# Tuning a nanobody against LRR-7030

The target was LRR-7030, from the gambiae species complex.

Target sequence: MATVSFAYNRLKTVDFCQWEQVTNLTFISFLSNELTSVPNCINRLTNLTAVSFMSNQLNSVTMDAFADMDNLTSLYLSYNNIRSITVHEGRYPKQLQQLFLRGNKHKCDNHLFGQPFCSVDIDFKPSSRTSDWSRNENALKRQLSIIV

Starting nanobody, numbered sequentially along the chain: DVQLVESGGGLVQPGGSLRLSCAASGRTSSINVMGWFRQAPGKEREFVVAIVRGGGTVDAVSLEGRFTISRDNAKNTVYLQINSLRPEDTAVYYCASEKPSPDPEDRFFIGFGYWGQGTLVTVSS

This is the structural model for those sequences.
Amino acid sequence: MATVSFAYNRLKTVDFCQWEQVTNLTFISFLSNELTSVPNCINRLTNLTAVSFMSNQLNSVTMDAFADMDNLTSLYLSYNNIRSITVHEGRYPKQLQQLFLRGNKHKCDNHLFGQPFCSVDIDFKPSSRTSDWSRNENALKRQLSIIV
Amino acid sequence: DVQLVESGGGLVQPGGSLRLSCAASGRTSSINVMGWFRQAPGKEREFVVAIVRGGGTVDAVSLEGRFTISRDNAKNTVYLQINSLRPEDTAVYYCASEKPSPDPEDRFFIGFGYWGQGTLVTVSS
């Protein structure tokens, strides 16, 4: 297992589009940077099993950024400003099992006890009008553990 | 511990090129990432580029690919090639390498925790 960390470096933007495949890299961390978006071409790192963006400044995430990462099982998004995560049909990491979302500040609503309730919206969008997406969406929801 | 020593800084004209070197010594066998940062007068230190063991590189997007990192594993040395130099590239350039987290339960490294003394690059007309 090969791991790499870019933690604590005030990184604002990062680009992997010139990256050649490295077969032994399975984990990468951007913990505690200033990223406002997922790094460009991160999905060229196809052997990653986990990637961390904990404690950055992400406000929305589209799972298209992780499409074709067939080994990705864990995605760490805790302590960002994420309001929504968009999942387009067929354009997401199909083996994803754990999604860490603790500490995101999404739109807050009151609930019965007067305490603010804040959650990240996960928006599942079909690619077409077919009925198969609702079945695939339910399968993904069963597979995915959302950890808050 | 890891020691990092930069060299190759100096005065260059706009449009020129310069190659910086960073020699690593000490307990280098577990270092997976090395990189370059810079600090211009009156500004905060900023990331330039890094190289990962196995050859992959990560660039700061704002630098438009003018900065190229390479590694000589036999010498434990990384190089920074700076092309098309501009006056705003004037800075002290620091070599850095990753440092393990002191928390044994933390599965994330601190990132860049070992630092060189820096080498000055001045770009003037």

Every structure and shift in binding described here was computed, and none was measured in an experiment.

## Step 1: G111M

Replacing Gly111 in the nanobody's CDR3 loop with methionine sent computed binding down. Neither version could be placed reliably on the target, so no contacts explained the drop. The starting design remained the parent.

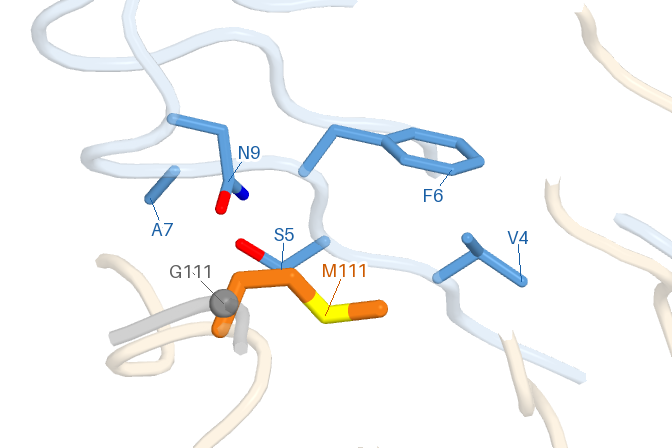
G111M, with the old residue in gray, the new one in orange, and target residues including Ser5, Phe6 and Asn9 in blue. These views use one predicted model apiece and draw its polar contacts as dashes; only those that persist from model to model count as bonds in the text.

## Step 2: F112Y

Computed binding went down with F112Y, which added a hydroxyl to an aromatic ring in CDR3. The nanobody's placement stayed uncertain, leaving the cause unclear, and Phe112 was kept.

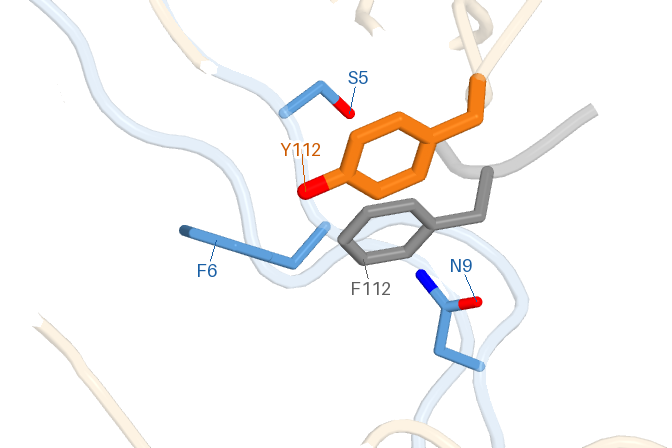
F112Y beside target residues Ser5, Phe6 and Asn9.

## Step 3: F109Y

With F109Y, also in CDR3, computed binding went up sharply. The parent had lacked a dependable pose, but this variant had one, with Tyr109 resting against target Leu31. An aromatic ring suits a leucine neighbor, though phenylalanine offers that too. No hydrogen bond appeared for the new hydroxyl, so the contacts did not fully explain the gain. This variant became the parent.

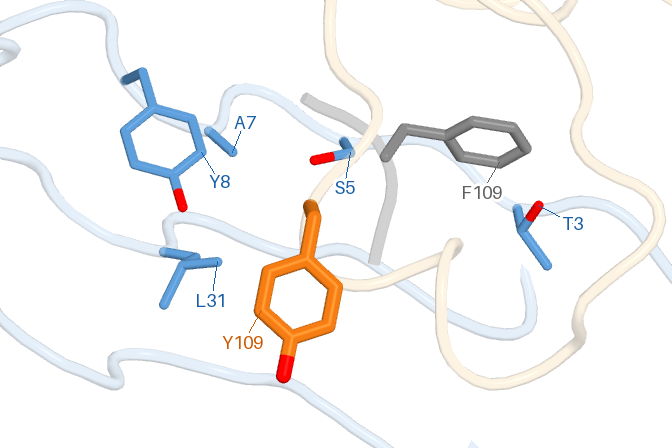
F109Y with target residues Ser5, Ala7, Tyr8 and Leu31.

## Step 4: G55S

G55S, in CDR2, drove computed binding up by a large margin. Gly55 had made no consistent contact. Serine lay against target Trp19, formed a backbone-to-backbone hydrogen bond with Glu20, and hydrogen-bonded to Thr23. A small polar residue probably suited this spot because it could reach polar partners without crowding the tryptophan. The new parent carried F109Y+G55S.

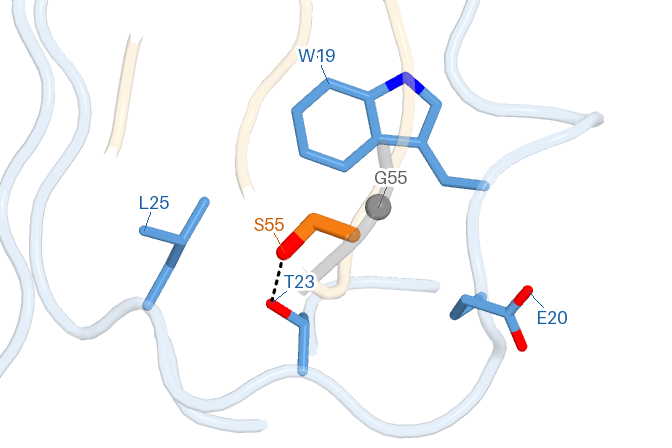
G55S among target residues Trp19, Glu20, Thr23 and Leu25.

## Step 5: S55P

Proline in place of the binder's Ser55 took computed binding far down. Serine had engaged target Trp19, Glu20 and Thr23, whereas the variant had no trustworthy placement. Proline restricts the backbone and lacks both an amide hydrogen and a hydroxyl, which may have undone the hydrogen bonding. Ser55 stayed.

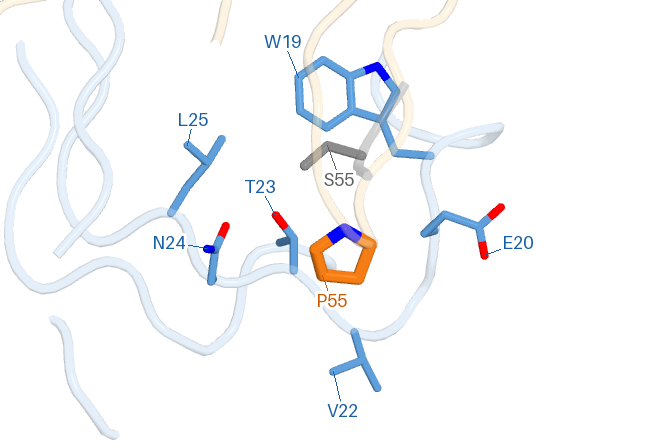
S55P laid onto the parent's pose, near target Trp19, Glu20 and Thr23.

## Step 6: G54Y

Computed binding fell steeply when CDR2's Gly54 became tyrosine. The glycine had only grazed target Glu20, and with the large ring the complex became uncertain. The loop may have needed glycine's small size or flexibility, and the change was dropped.

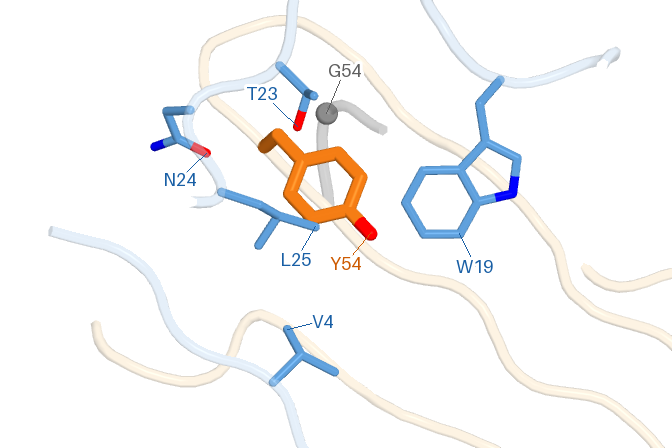
G54Y laid onto the parent's pose, near target Trp19, Thr23, Asn24 and Leu25.

## Step 7: G54H

G54H brought computed binding a long way down. Glycine's light touch on target Glu20 gave way to an unresolved binding arrangement. Two different rings had now fared alike, suggesting a problem of bulk or backbone shape. The parent kept Gly54.

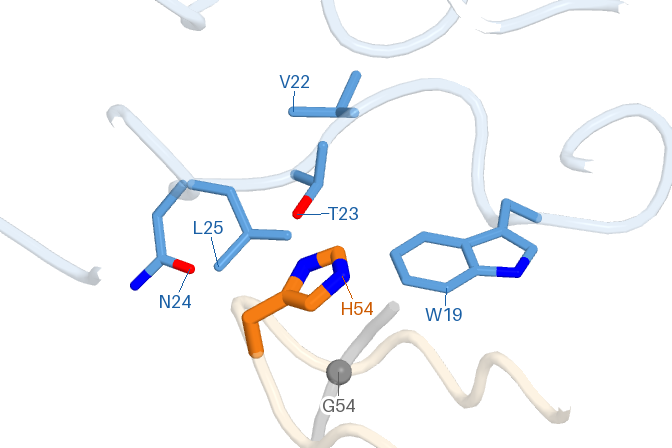
G54H laid onto the parent's pose, near target Trp19, Val22 and Thr23.

## Step 8: F112W

Enlarging CDR3's Phe112 to tryptophan lowered computed binding greatly. In the parent, Phe112 sat against target Phe6, but the variant could not be positioned with confidence. The double ring was perhaps too large for that aromatic pairing, and it was not carried forward.

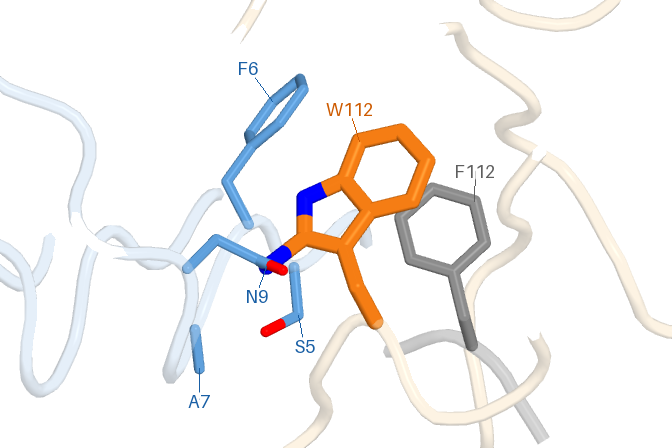
F112W beside target residues Ser5, Phe6, Ala7 and Asn9.

## Step 9: S55V

After S55V in CDR2, computed binding went down heavily. No reliable pose replaced the one in which serine met target Trp19, Glu20 and Thr23. Valine is branched and has no hydroxyl, so it plausibly fitted this partly polar site poorly. The parent was unchanged.

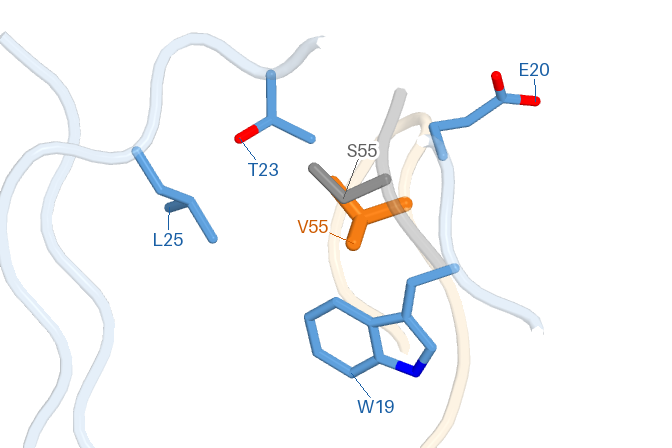
S55V among target residues Trp19, Glu20, Thr23 and Leu25.

## Step 10: V33E

V33E, in CDR1, produced a large drop in computed binding. Val33 had nestled against target Val4 and Phe6. In a different pose, glutamate still met Val4 and hydrogen-bonded to the backbone of target Ser5, but lost Phe6. The new bond apparently could not replace the hydrophobic fit, and Val33 was retained.

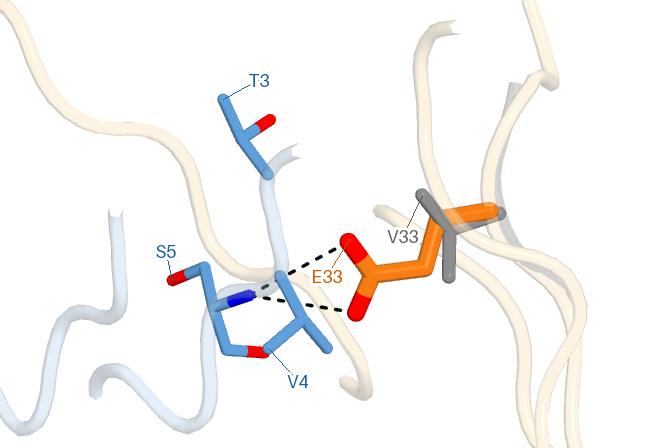
V33E with the parent laid onto the new pose, beside target Thr3, Val4 and Ser5.

## Step 11: R107G

Computed binding went down when CDR3's Arg107 was cut back to glycine. Arginine had leaned on target Phe27, which glycine hardly reached. Next door, the backbone of binder Phe108 lost its hydrogen bonds to target Ser5 and Ser29. The long side chain may therefore have both covered the ring and steadied the loop. Arg107 stayed.

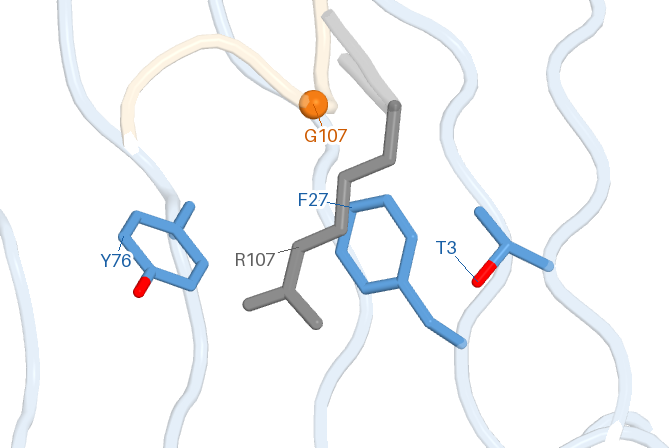
R107G with target residues Thr3, Phe27 and Tyr76.

## Step 12: V58L

Lengthening CDR2's Val58 to leucine pushed computed binding far down. Valine had fitted among target Phe6, Leu11, Val14 and Trp19. Leucine kept Phe6 and Val14 and reached Phe16, but lost Leu11 and Trp19, while binder Val52 came away from target Phe6. Both side chains are hydrophobic, so shape was the likely issue. The parent kept valine.

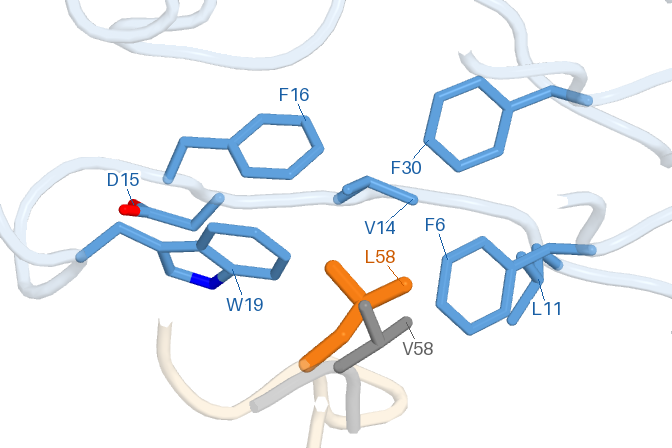
V58L among target residues Phe6, Leu11, Val14, Phe16 and Trp19.

## Step 13: S55E

With S55E, computed binding dropped sharply. Glutamate preserved the contact with target Trp19 and the hydrogen bond to Thr23, and it bonded to the backbone of Asn24, but the backbone pairing with Glu20 disappeared.

Elsewhere, binder Phe47 traded target Asn9 for Val14, binder Val58 reached target Phe16, and binder Asp59 paired backbones with target Asp15. Binder Val52 lost target Phe6, and binder Thr57 lost its backbone hydrogen bond to target Trp19. The longer, charged residue seemed to shift CDR2 into a poorer fit despite the new contacts. Ser55 remained.

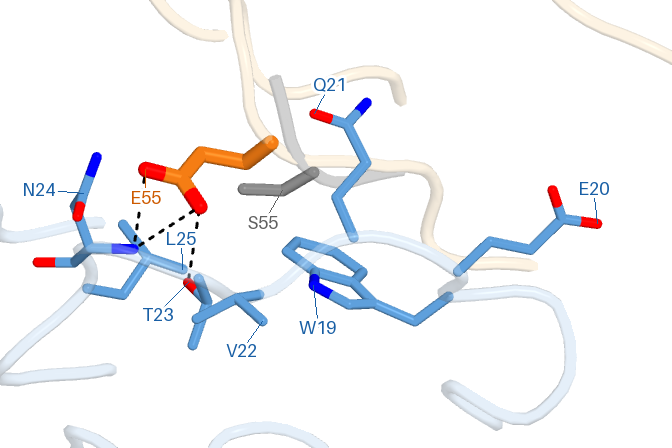
S55E near target residues Trp19, Glu20, Thr23 and Asn24.

## Step 14: Y109F

Returning the binder's Tyr109 to phenylalanine sent computed binding steeply down. The pose with tyrosine against target Leu31 gave way to an uncertain one. The hydroxyl thus mattered even with Ser55 present, although the contacts did not show why. Tyr109 was kept.

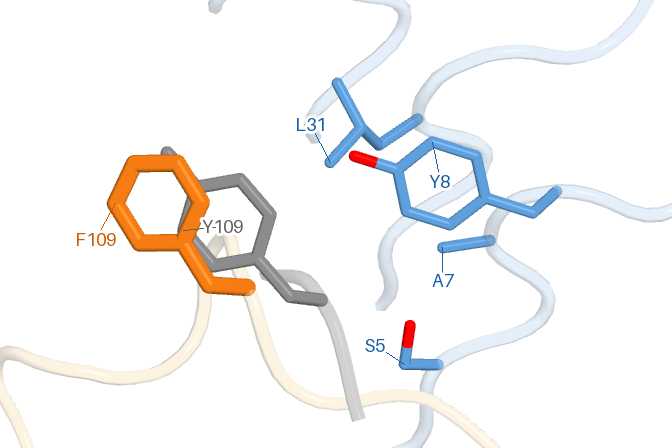
Y109F with target residues Ser5, Ala7, Tyr8 and Leu31.

## Step 15: G56L

A large fall in computed binding followed G56L in CDR2. Gly56 had just brushed target Trp19, and the leucine variant found no convincing placement. The loop may have lacked room for a bulky side chain here, and the parent kept its glycine.

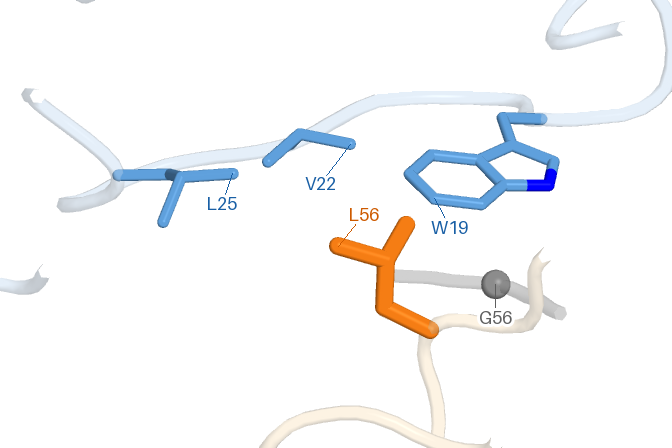
G56L beside target residues Trp19, Val22 and Leu25.

## Step 16: V33H

Computed binding went far down with V33H in CDR1. The nanobody adopted a different pose, where histidine touched target Val4 and Ser5 and hydrogen-bonded to the Ser5 backbone, but lacked valine's contact with Phe6. As with glutamate, a polar residue seemed a poor trade for compact hydrophobic packing. Val33 stayed.

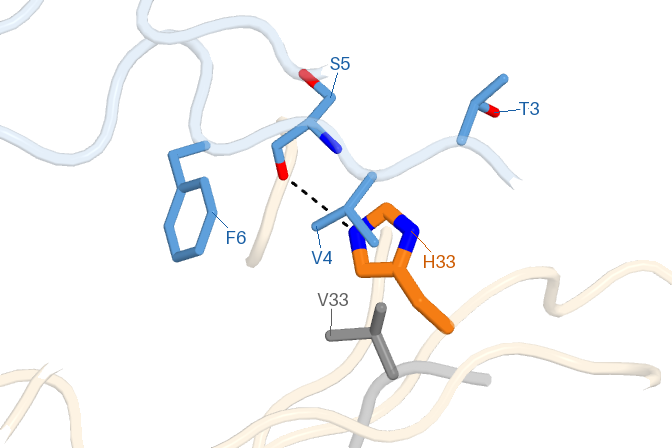
V33H near target residues Thr3, Val4, Ser5 and Phe6.

## Step 17: V52I

V52I added a single carbon to CDR2, and computed binding plunged. Val52 had been tucked among target Val4, Phe6, Trp19 and Leu25, whereas the isoleucine variant could not be placed reliably. That cluster probably left little spare room, and the change was discarded.

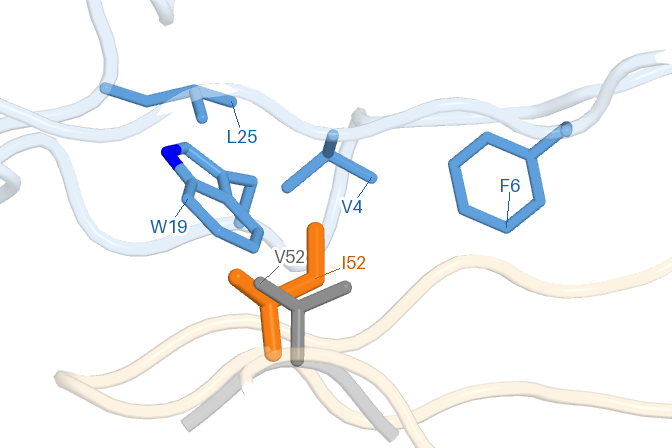
V52I among target residues Val4, Phe6, Trp19 and Leu25.

## The final design: G55S+F109Y

The best design carried G55S+F109Y. Its computed binding was far above that of the start, though the predicted interface was only moderately confident.

Final sequence: DVQLVESGGGLVQPGGSLRLSCAASGRTSSINVMGWFRQAPGKEREFVVAIVRGSGTVDAVSLEGRFTISRDNAKNTVYLQINSLRPEDTAVYYCASEKPSPDPEDRFYIGFGYWGQGTLVTVSS

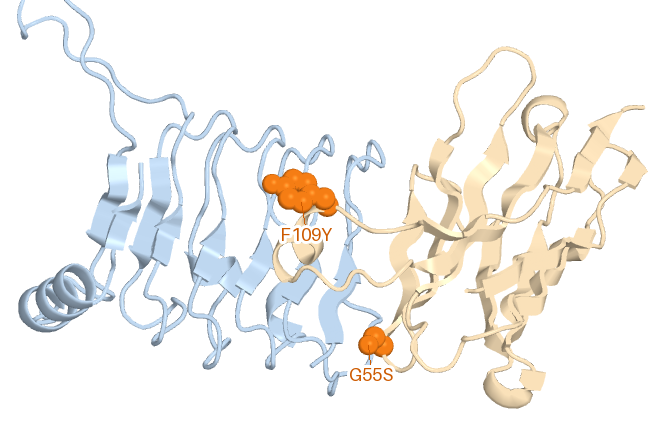
The final complex, with the target in pale blue, the nanobody in pale orange, and the G55S+F109Y side chains as orange spheres.

## What this target wants

The predictions favored compact hydrophobic side chains against the target patch around Val4, Phe6 and Trp19. Binder Val33, Val52 and Val58 filled that role, with Ala50 and Phe112 also covering target Phe6. At binder position 55, small, polar serine did best, as part of a CDR2 stretch that hydrogen-bonded to target Trp19, Glu20 and Thr23.

In CDR3, the predictions preferred tyrosine at 109 against target Leu31, and arginine over glycine at 107 against target Phe27. Binder Phe108 contacted target Phe27, Ser52, Met54 and Tyr76, and its backbone bonded to Ser5 and Ser29. In the framework, Phe37 and Phe47 met target Asn9, and Glu44 formed a salt bridge with target Arg10. Ala50, Phe108 and these framework residues were never varied, so their importance was untested.

The predictions argued against larger residues at binder positions 52, 58 and 112, bulky replacements for Gly54, Gly56 or Gly111, glutamate or histidine at 33, and proline, valine or glutamate at 55. They favored preserving the close fit around target Phe6 and Trp19 over gaining new contacts at its expense.